The starting design is an antibody Fv that sits against helices and an adjoining loop of its target, a gammaproteobacterial protein annotated as dihydroorotate dehydrogenase.

Starting design: VH: QVQLQESGPGLVKPSETLSLTCTVSGFSISYTLFHWVRQAPGKGLEWLGVIFYNGNTNYNTPFTSRLTISVDTSKNQFSLKLSSVTAADTAVYYCARMVSKDGDHWGQGTLVTVSS VL: EIVLTQSPDFQSVTPKEKVTITCRASQSVFGILHWYQQKPDQSPKLLIKHQNKLHSGIPSRFSGSGSGTDFTLTINSLEAEDAATYYCQQVTADYDTFGQGTKLEIK

Target: MELSVTTTMQIILCNCPDEQIAEQIARQLLSMQQAACINILPGVRSIYRWQGQIETSVEVAMLIKAPVAQFDAISQTICRLHPYTVPEIIAVPVTQGFLPYLHWVNEECLPNE

Each chain is numbered sequentially. Binder residues are marked VH or VL, and unmarked residues are the target's. VL lies along the helical stretch from Gln20 to Met32 and reaches Arg80 and Leu81 on a second helix. VH meets that second helix at Gln76, Cys79 and Arg80, and follows the loop from Pro83 to Val86. All structures and outcomes here are computed, and none has been checked by experiment.

Each variant is compared with its parent, the best design so far, and only a mutation that improves on the parent is carried forward.

## VH F52T

VH Phe52, in CDR-H2, rests against the target's Gln76 and Arg80. Is the F52T variant predicted to enhance binding?

Prediction: No, it reduces binding. The model cannot place this variant reliably, so its contacts are unknown. Threonine is probably too short to cover the surface that the ring did.

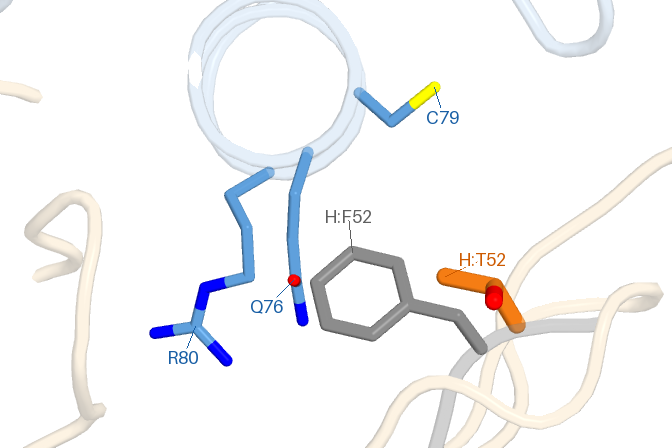
VH F52T, with the old side chain in gray, the new one in orange, and target residues Gln76, Cys79 and Arg80 in blue. The close-ups each come from a single predicted structure, whose polar contacts are dashed; the discussion ignores those that don't recur across predictions.

## VH R97N

VH Arg97, at the base of CDR-H3, only grazes Thr85. Does R97N tend to improve or spoil modelled binding?

Prediction: It seems to do neither. Asparagine makes no consistent contact with the target, which suggests that the arginine's light touch contributes little.

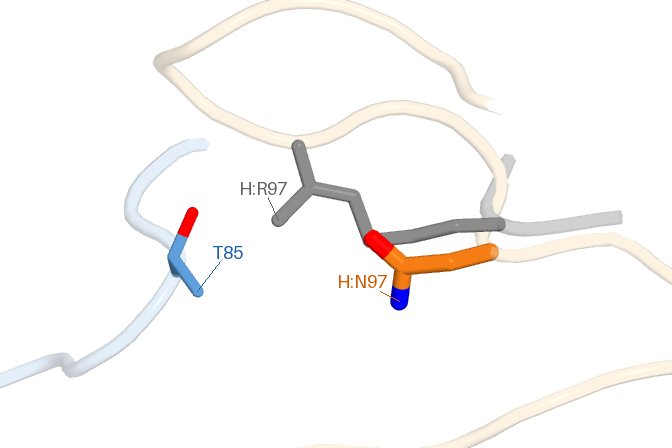
VH R97N beside target Thr85.

## VL H50F

VL His50, in CDR-L2, lies against Ile21 and Gln24. It hydrogen-bonds to the backbone of Leu81, while its own backbone bonds to Gln20. Following H50F, how does computed binding compare with the parent's?

Prediction: The variant binds better and becomes the parent. Phenylalanine keeps the Gln20 bond and the Ile21 contact, gives up those with Gln24 and Leu81, and gains packing against Pro83. A nonpolar ring between isoleucine and proline is apparently worth more than the histidine's hydrogen bond.

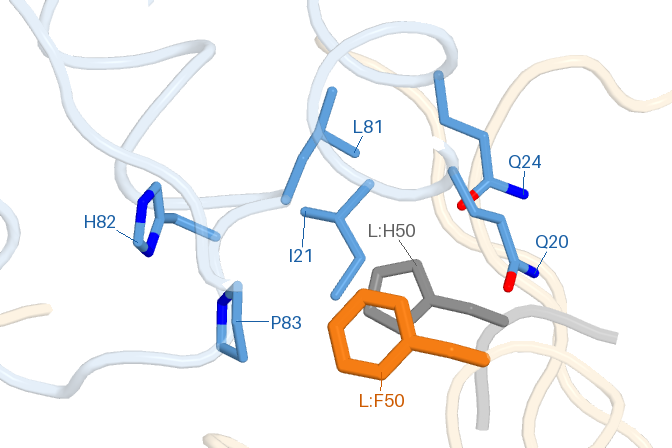
VL H50F among target Gln20, Ile21, Gln24, Leu81 and Pro83.

## VL F30Q

VL Phe30, in CDR-L1, leans on Arg27. Is F30Q expected to let the binder engage the target more strongly?

Prediction: No, about as strongly. Glutamine leaves Arg27 and merely brushes Gln24 and Gln28. The ring's packing against a flexible arginine therefore seems dispensable.

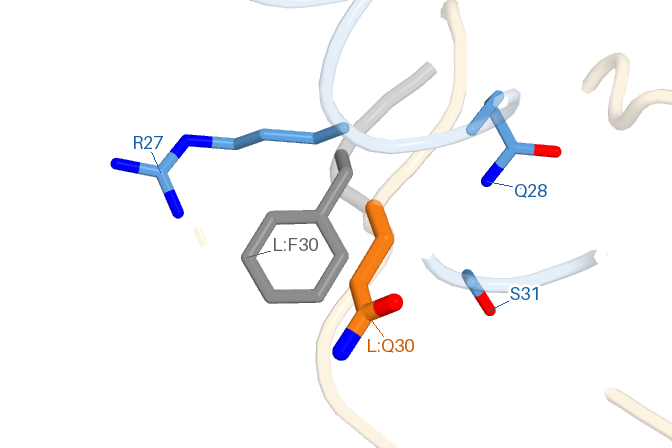
VL F30Q with target Arg27, Gln28 and Ser31.

## VL F50S

VL Phe50 now touches Ile21 and Pro83, and its backbone bonds to Gln20. Is modelled binding lost with F50S?

Prediction: Yes, binding declines. Serine retains the backbone bond but loses both packing contacts. The small polar side chain probably leaves this hydrophobic patch uncovered.

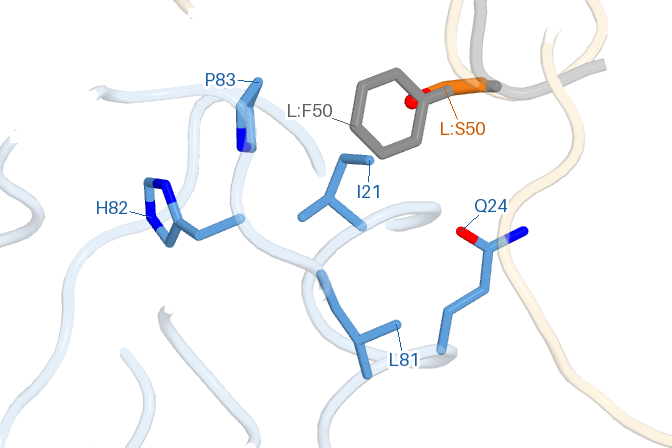
VL F50S with target Ile21, Gln24, Leu81, His82 and Pro83.

## VL V91L

VL Val91, in CDR-L3, sits against Arg80 and Leu81. Compared with the parent, does the V91L version have improved predicted binding?

Prediction: No, binding is on a par. Leucine still meets Leu81, though no longer Arg80. Either aliphatic side chain seems an adequate partner for the target's leucine.

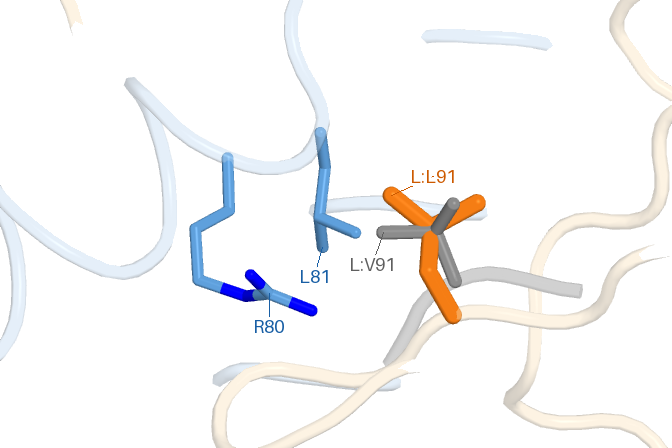
VL V91L next to target Arg80 and Leu81.

## VL A93K

VL Ala93 tucks against Met32 and Thr77, and its backbone hydrogen-bonds to Arg80. Does the A93K variant enhance computed binding?

Prediction: No, it reduces binding greatly. No dependable bound structure emerges, so the cause is uncertain. A long, charged lysine probably cannot fit where a methyl group sits, and it may also be repelled by Arg80.

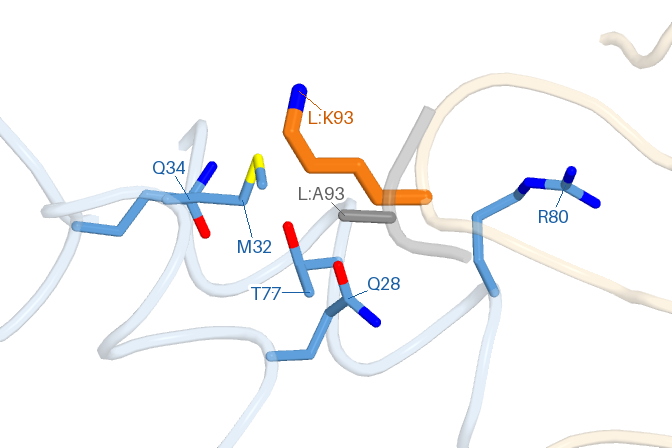
VL A93K among target Gln28, Met32, Thr77 and Arg80.

## VH T32I

VH Thr32, in CDR-H1, contacts Thr85 in the target's loop. Is T32I expected to improve binding or spoil it?

Prediction: Apparently neither. Isoleucine meets the same residue. Both side chains branch at the beta carbon, and that shared shape may matter more here than polarity.

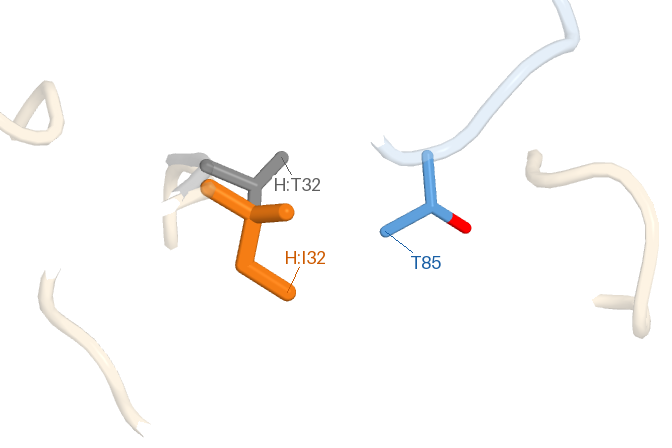
VH T32I beside target Thr85.

## VH F52Y

The ring of VH Phe52 spans Gln76 and Arg80, and F52Y adds a hydroxyl to it. How does this variant compare with the parent in modelled binding?

Prediction: It binds comparably. Tyrosine keeps both contacts, and elsewhere VL Phe30 picks up Ser31. The ring seems to do the work, with no evident benefit from the hydroxyl.

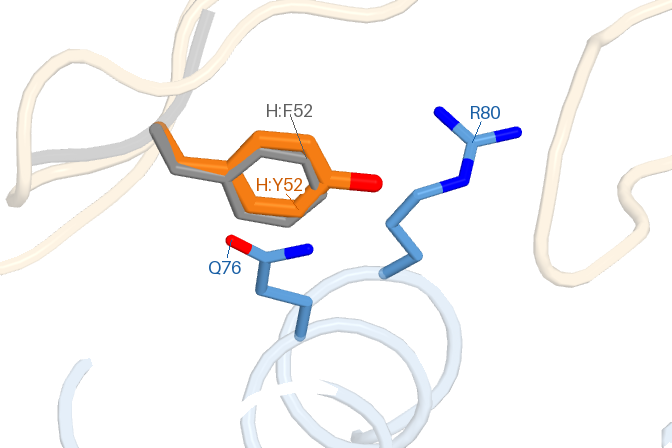
VH F52Y with target Gln76 and Arg80.

## VH F52Q

F52Q replaces the same VH ring, lying over Gln76 and Arg80, with a flexible amide. Will the binder engage the target more strongly in the model?

Prediction: No, less strongly. Glutamine touches Gln76 but loses Arg80. VH Asn56 also loses its hydrogen bond to Gln76, and VH Phe27 its contact with Thr85. Together with the threonine and tyrosine variants, this suggests that the position needs an aromatic ring, perhaps partly to steady other VH contacts.

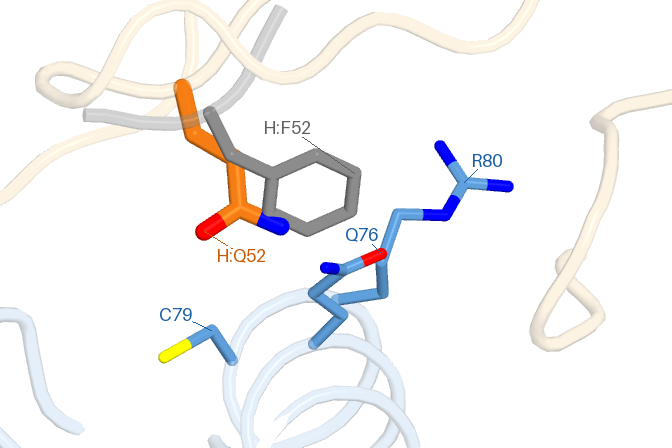
VH F52Q with target Gln76, Cys79 and Arg80.

## VH V50Q

VH Val50, in CDR-H2, scarcely reaches Arg80. Is predicted binding lost with V50Q?

Prediction: No, it is preserved at about the same level. Glutamine lies against Arg80 and hydrogen-bonds to it, and VL Asp94 gains contact with Met32. However, VH Phe52 loses its packing against Arg80, so the gains and the loss may cancel.

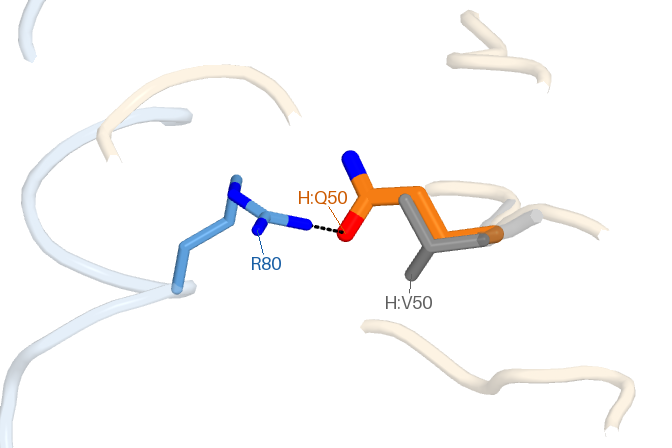
VH V50Q next to target Arg80.

## VL T92V

VL Thr92 hydrogen-bonds to Arg80 through its backbone. Does the T92V version improve on the parent's computed binding?

Prediction: No, the two are on a par. Valine rests against Gln28, and its backbone bonds there instead of to Arg80. VL Phe30 gains Gln28 and Ser31, while VL Gln51 loses its bond to Gln24 and VL Ala93 comes away from Met32 and Thr77. The contacts appear to be redistributed without net benefit.

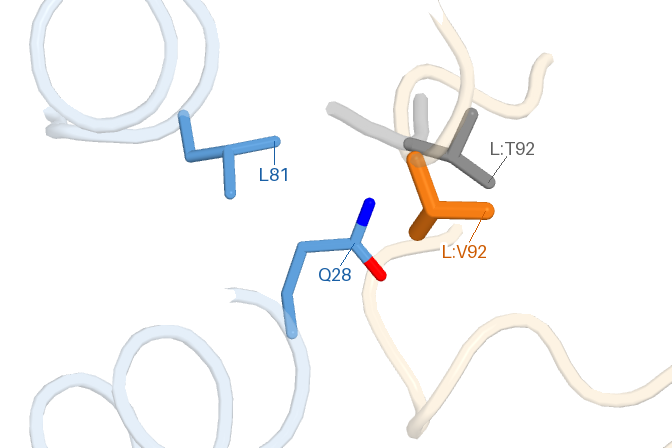
VL T92V with target Gln28 and Leu81.

## VH D102S

VH Asp102, in CDR-H3, makes only glancing contact with Thr85. Does the D102S variant enhance modelled binding?

Prediction: No, it reduces binding. Serine has no lasting contact with the target, but so small a change in contacts does not explain the result. The aspartate may help hold CDR-H3 in shape.

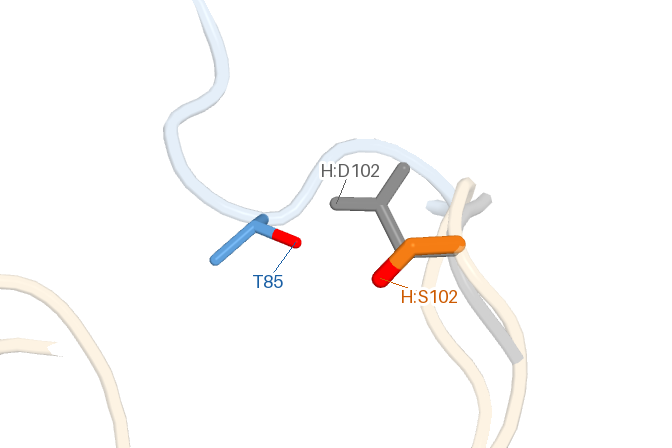
VH D102S beside target Thr85.

## VH S100K

VH Ser100, also in CDR-H3, just brushes Pro83. Does S100K tend to improve or spoil predicted binding?

Prediction: It tends to improve it, and this variant becomes the parent. Lysine lies along Pro83 and hydrogen-bonds to the backbones of Cys79 and His82. Here the target's helix gives way to a loop, and such helix ends typically expose carbonyl oxygens. A long side chain with a positive tip is probably well suited to reach them.

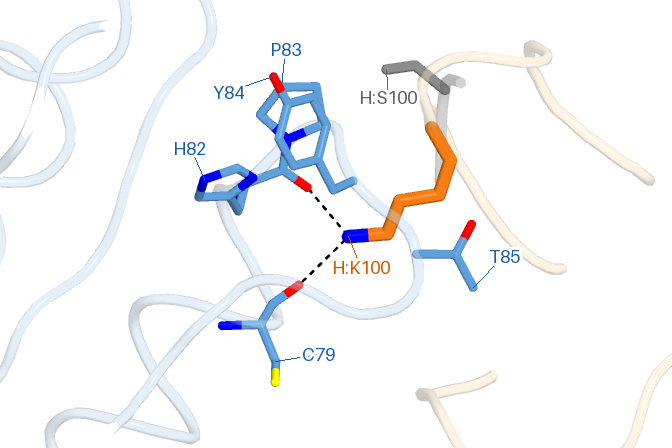
VH S100K among target Cys79, His82, Pro83, Tyr84 and Thr85.

## VL V91Y

In the current parent, VL Val91 rests on Leu81. Is V91Y expected to let the binder engage the target more strongly?

Prediction: No, far less strongly. Tyrosine touches both Arg80 and Leu81, but two backbone hydrogen bonds disappear, those of VL Ala93 to Gln28 and VL Tyr95 to Arg80. Since leucine is tolerated here, the larger, rigid ring probably pushes CDR-L3 out of position.

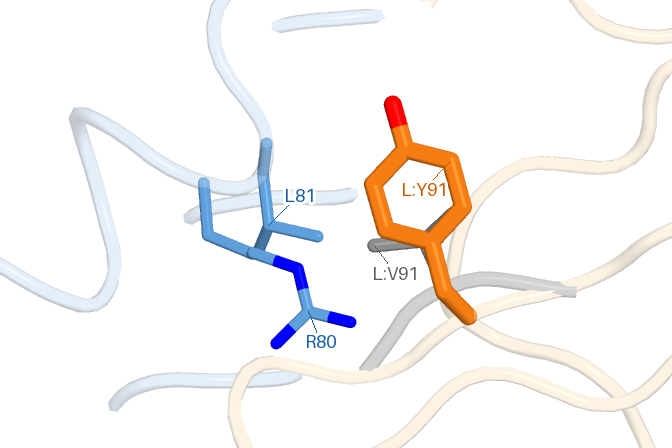
VL V91Y next to target Arg80 and Leu81.

## VH R97K

VH Arg97 lightly touches Thr85, and R97K keeps its positive charge. Following this mutation, how does computed binding compare with the parent's?

Prediction: The variant binds comparably. Lysine touches Thr85 just as lightly. VH Asn54 gains a hydrogen bond to Gln76 and VH Lys101 gains packing against Pro83, with no clear effect. As the asparagine variant also suggests, this position seems to contribute little.

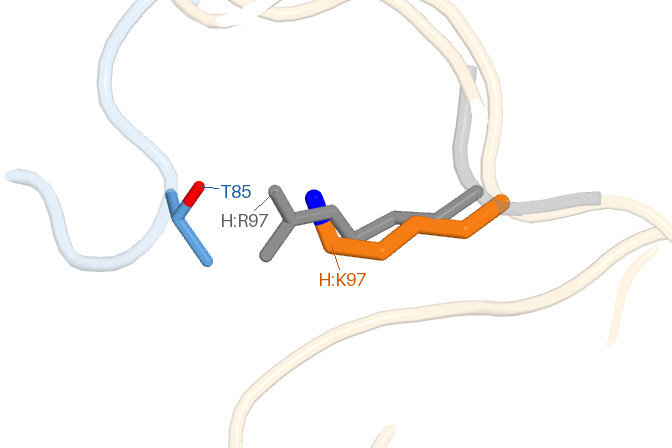
VH R97K beside target Thr85.

## VL V29N

VL Val29, in CDR-L1, has no consistent contact with the target. Does the V29N version have better predicted binding than the parent?

Prediction: Yes, binding improves, and the mutation is kept. The backbones of VL Asn29 and VL Phe30 both now hydrogen-bond to Gln28. VH Asn54 also bonds to Gln76 and VH Lys101 packs against Pro83, but those contacts appear with VH R97K too, without benefit. The likelier cause is a shift in CDR-L1 that presents its backbone to Gln28.

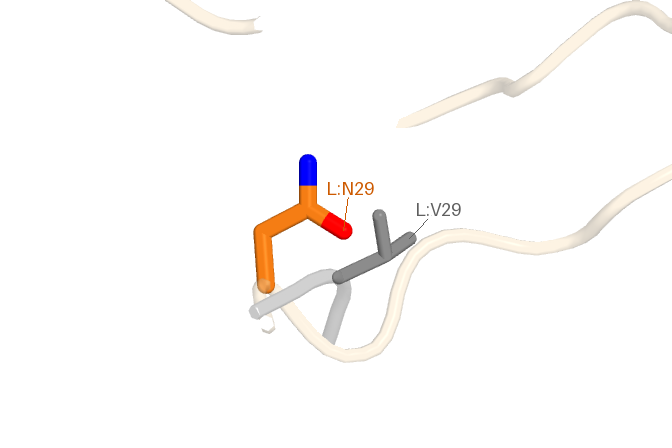
VL V29N, with no target residue close enough to be drawn.

## What the target wants

The best design overall carries VL H50F, VH S100K and VL V29N. It is predicted to bind far better than the starting design, and its interface is modelled with confidence.

Final design: VH: QVQLQESGPGLVKPSETLSLTCTVSGFSISYTLFHWVRQAPGKGLEWLGVIFYNGNTNYNTPFTSRLTISVDTSKNQFSLKLSSVTAADTAVYYCARMVKKDGDHWGQGTLVTVSS VL: EIVLTQSPDFQSVTPKEKVTITCRASQSNFGILHWYQQKPDQSPKLLIKFQNKLHSGIPSRFSGSGSGTDFTLTINSLEAEDAATYYCQQVTADYDTFGQGTKLEIK

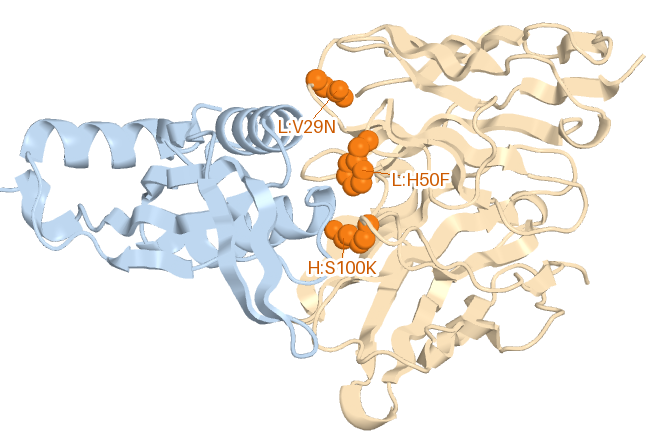
The whole final complex, with the target in pale blue, the binder in pale orange, and the side chains that differ from the start as orange spheres.

The predictions favor a binder that surrounds the target's Arg80. In the final design, the backbones of VL Thr92, VL Ala93 and VL Tyr95 hydrogen-bond to it, VL Asp96 forms a salt bridge with it, and VH Leu33 and VH Phe52 pack against it. This arrangement does best with an aromatic ring at VH 52, a modest aliphatic side chain at VL 91 and, judging from one substitution, a small residue at VL 93.

Around that center, the models favor a hydrophobic ring at VL 50 against Ile21 and Pro83, a lysine at VH 100 reaching the backbones of Cys79 and His82, and an asparagine at VL 29, where the loop's backbone meets Gln28. They also favor keeping VH Asp102, despite its slight contact. VH 32, VH 50, VH 97, VL 30 and VL 92 tolerate the replacements tried but gain nothing from them.

The predictions argue against bulk in CDR-L3, whether tyrosine at VL 91 or lysine at VL 93, and against trading the rings at VH 52 and VL 50 for smaller polar side chains.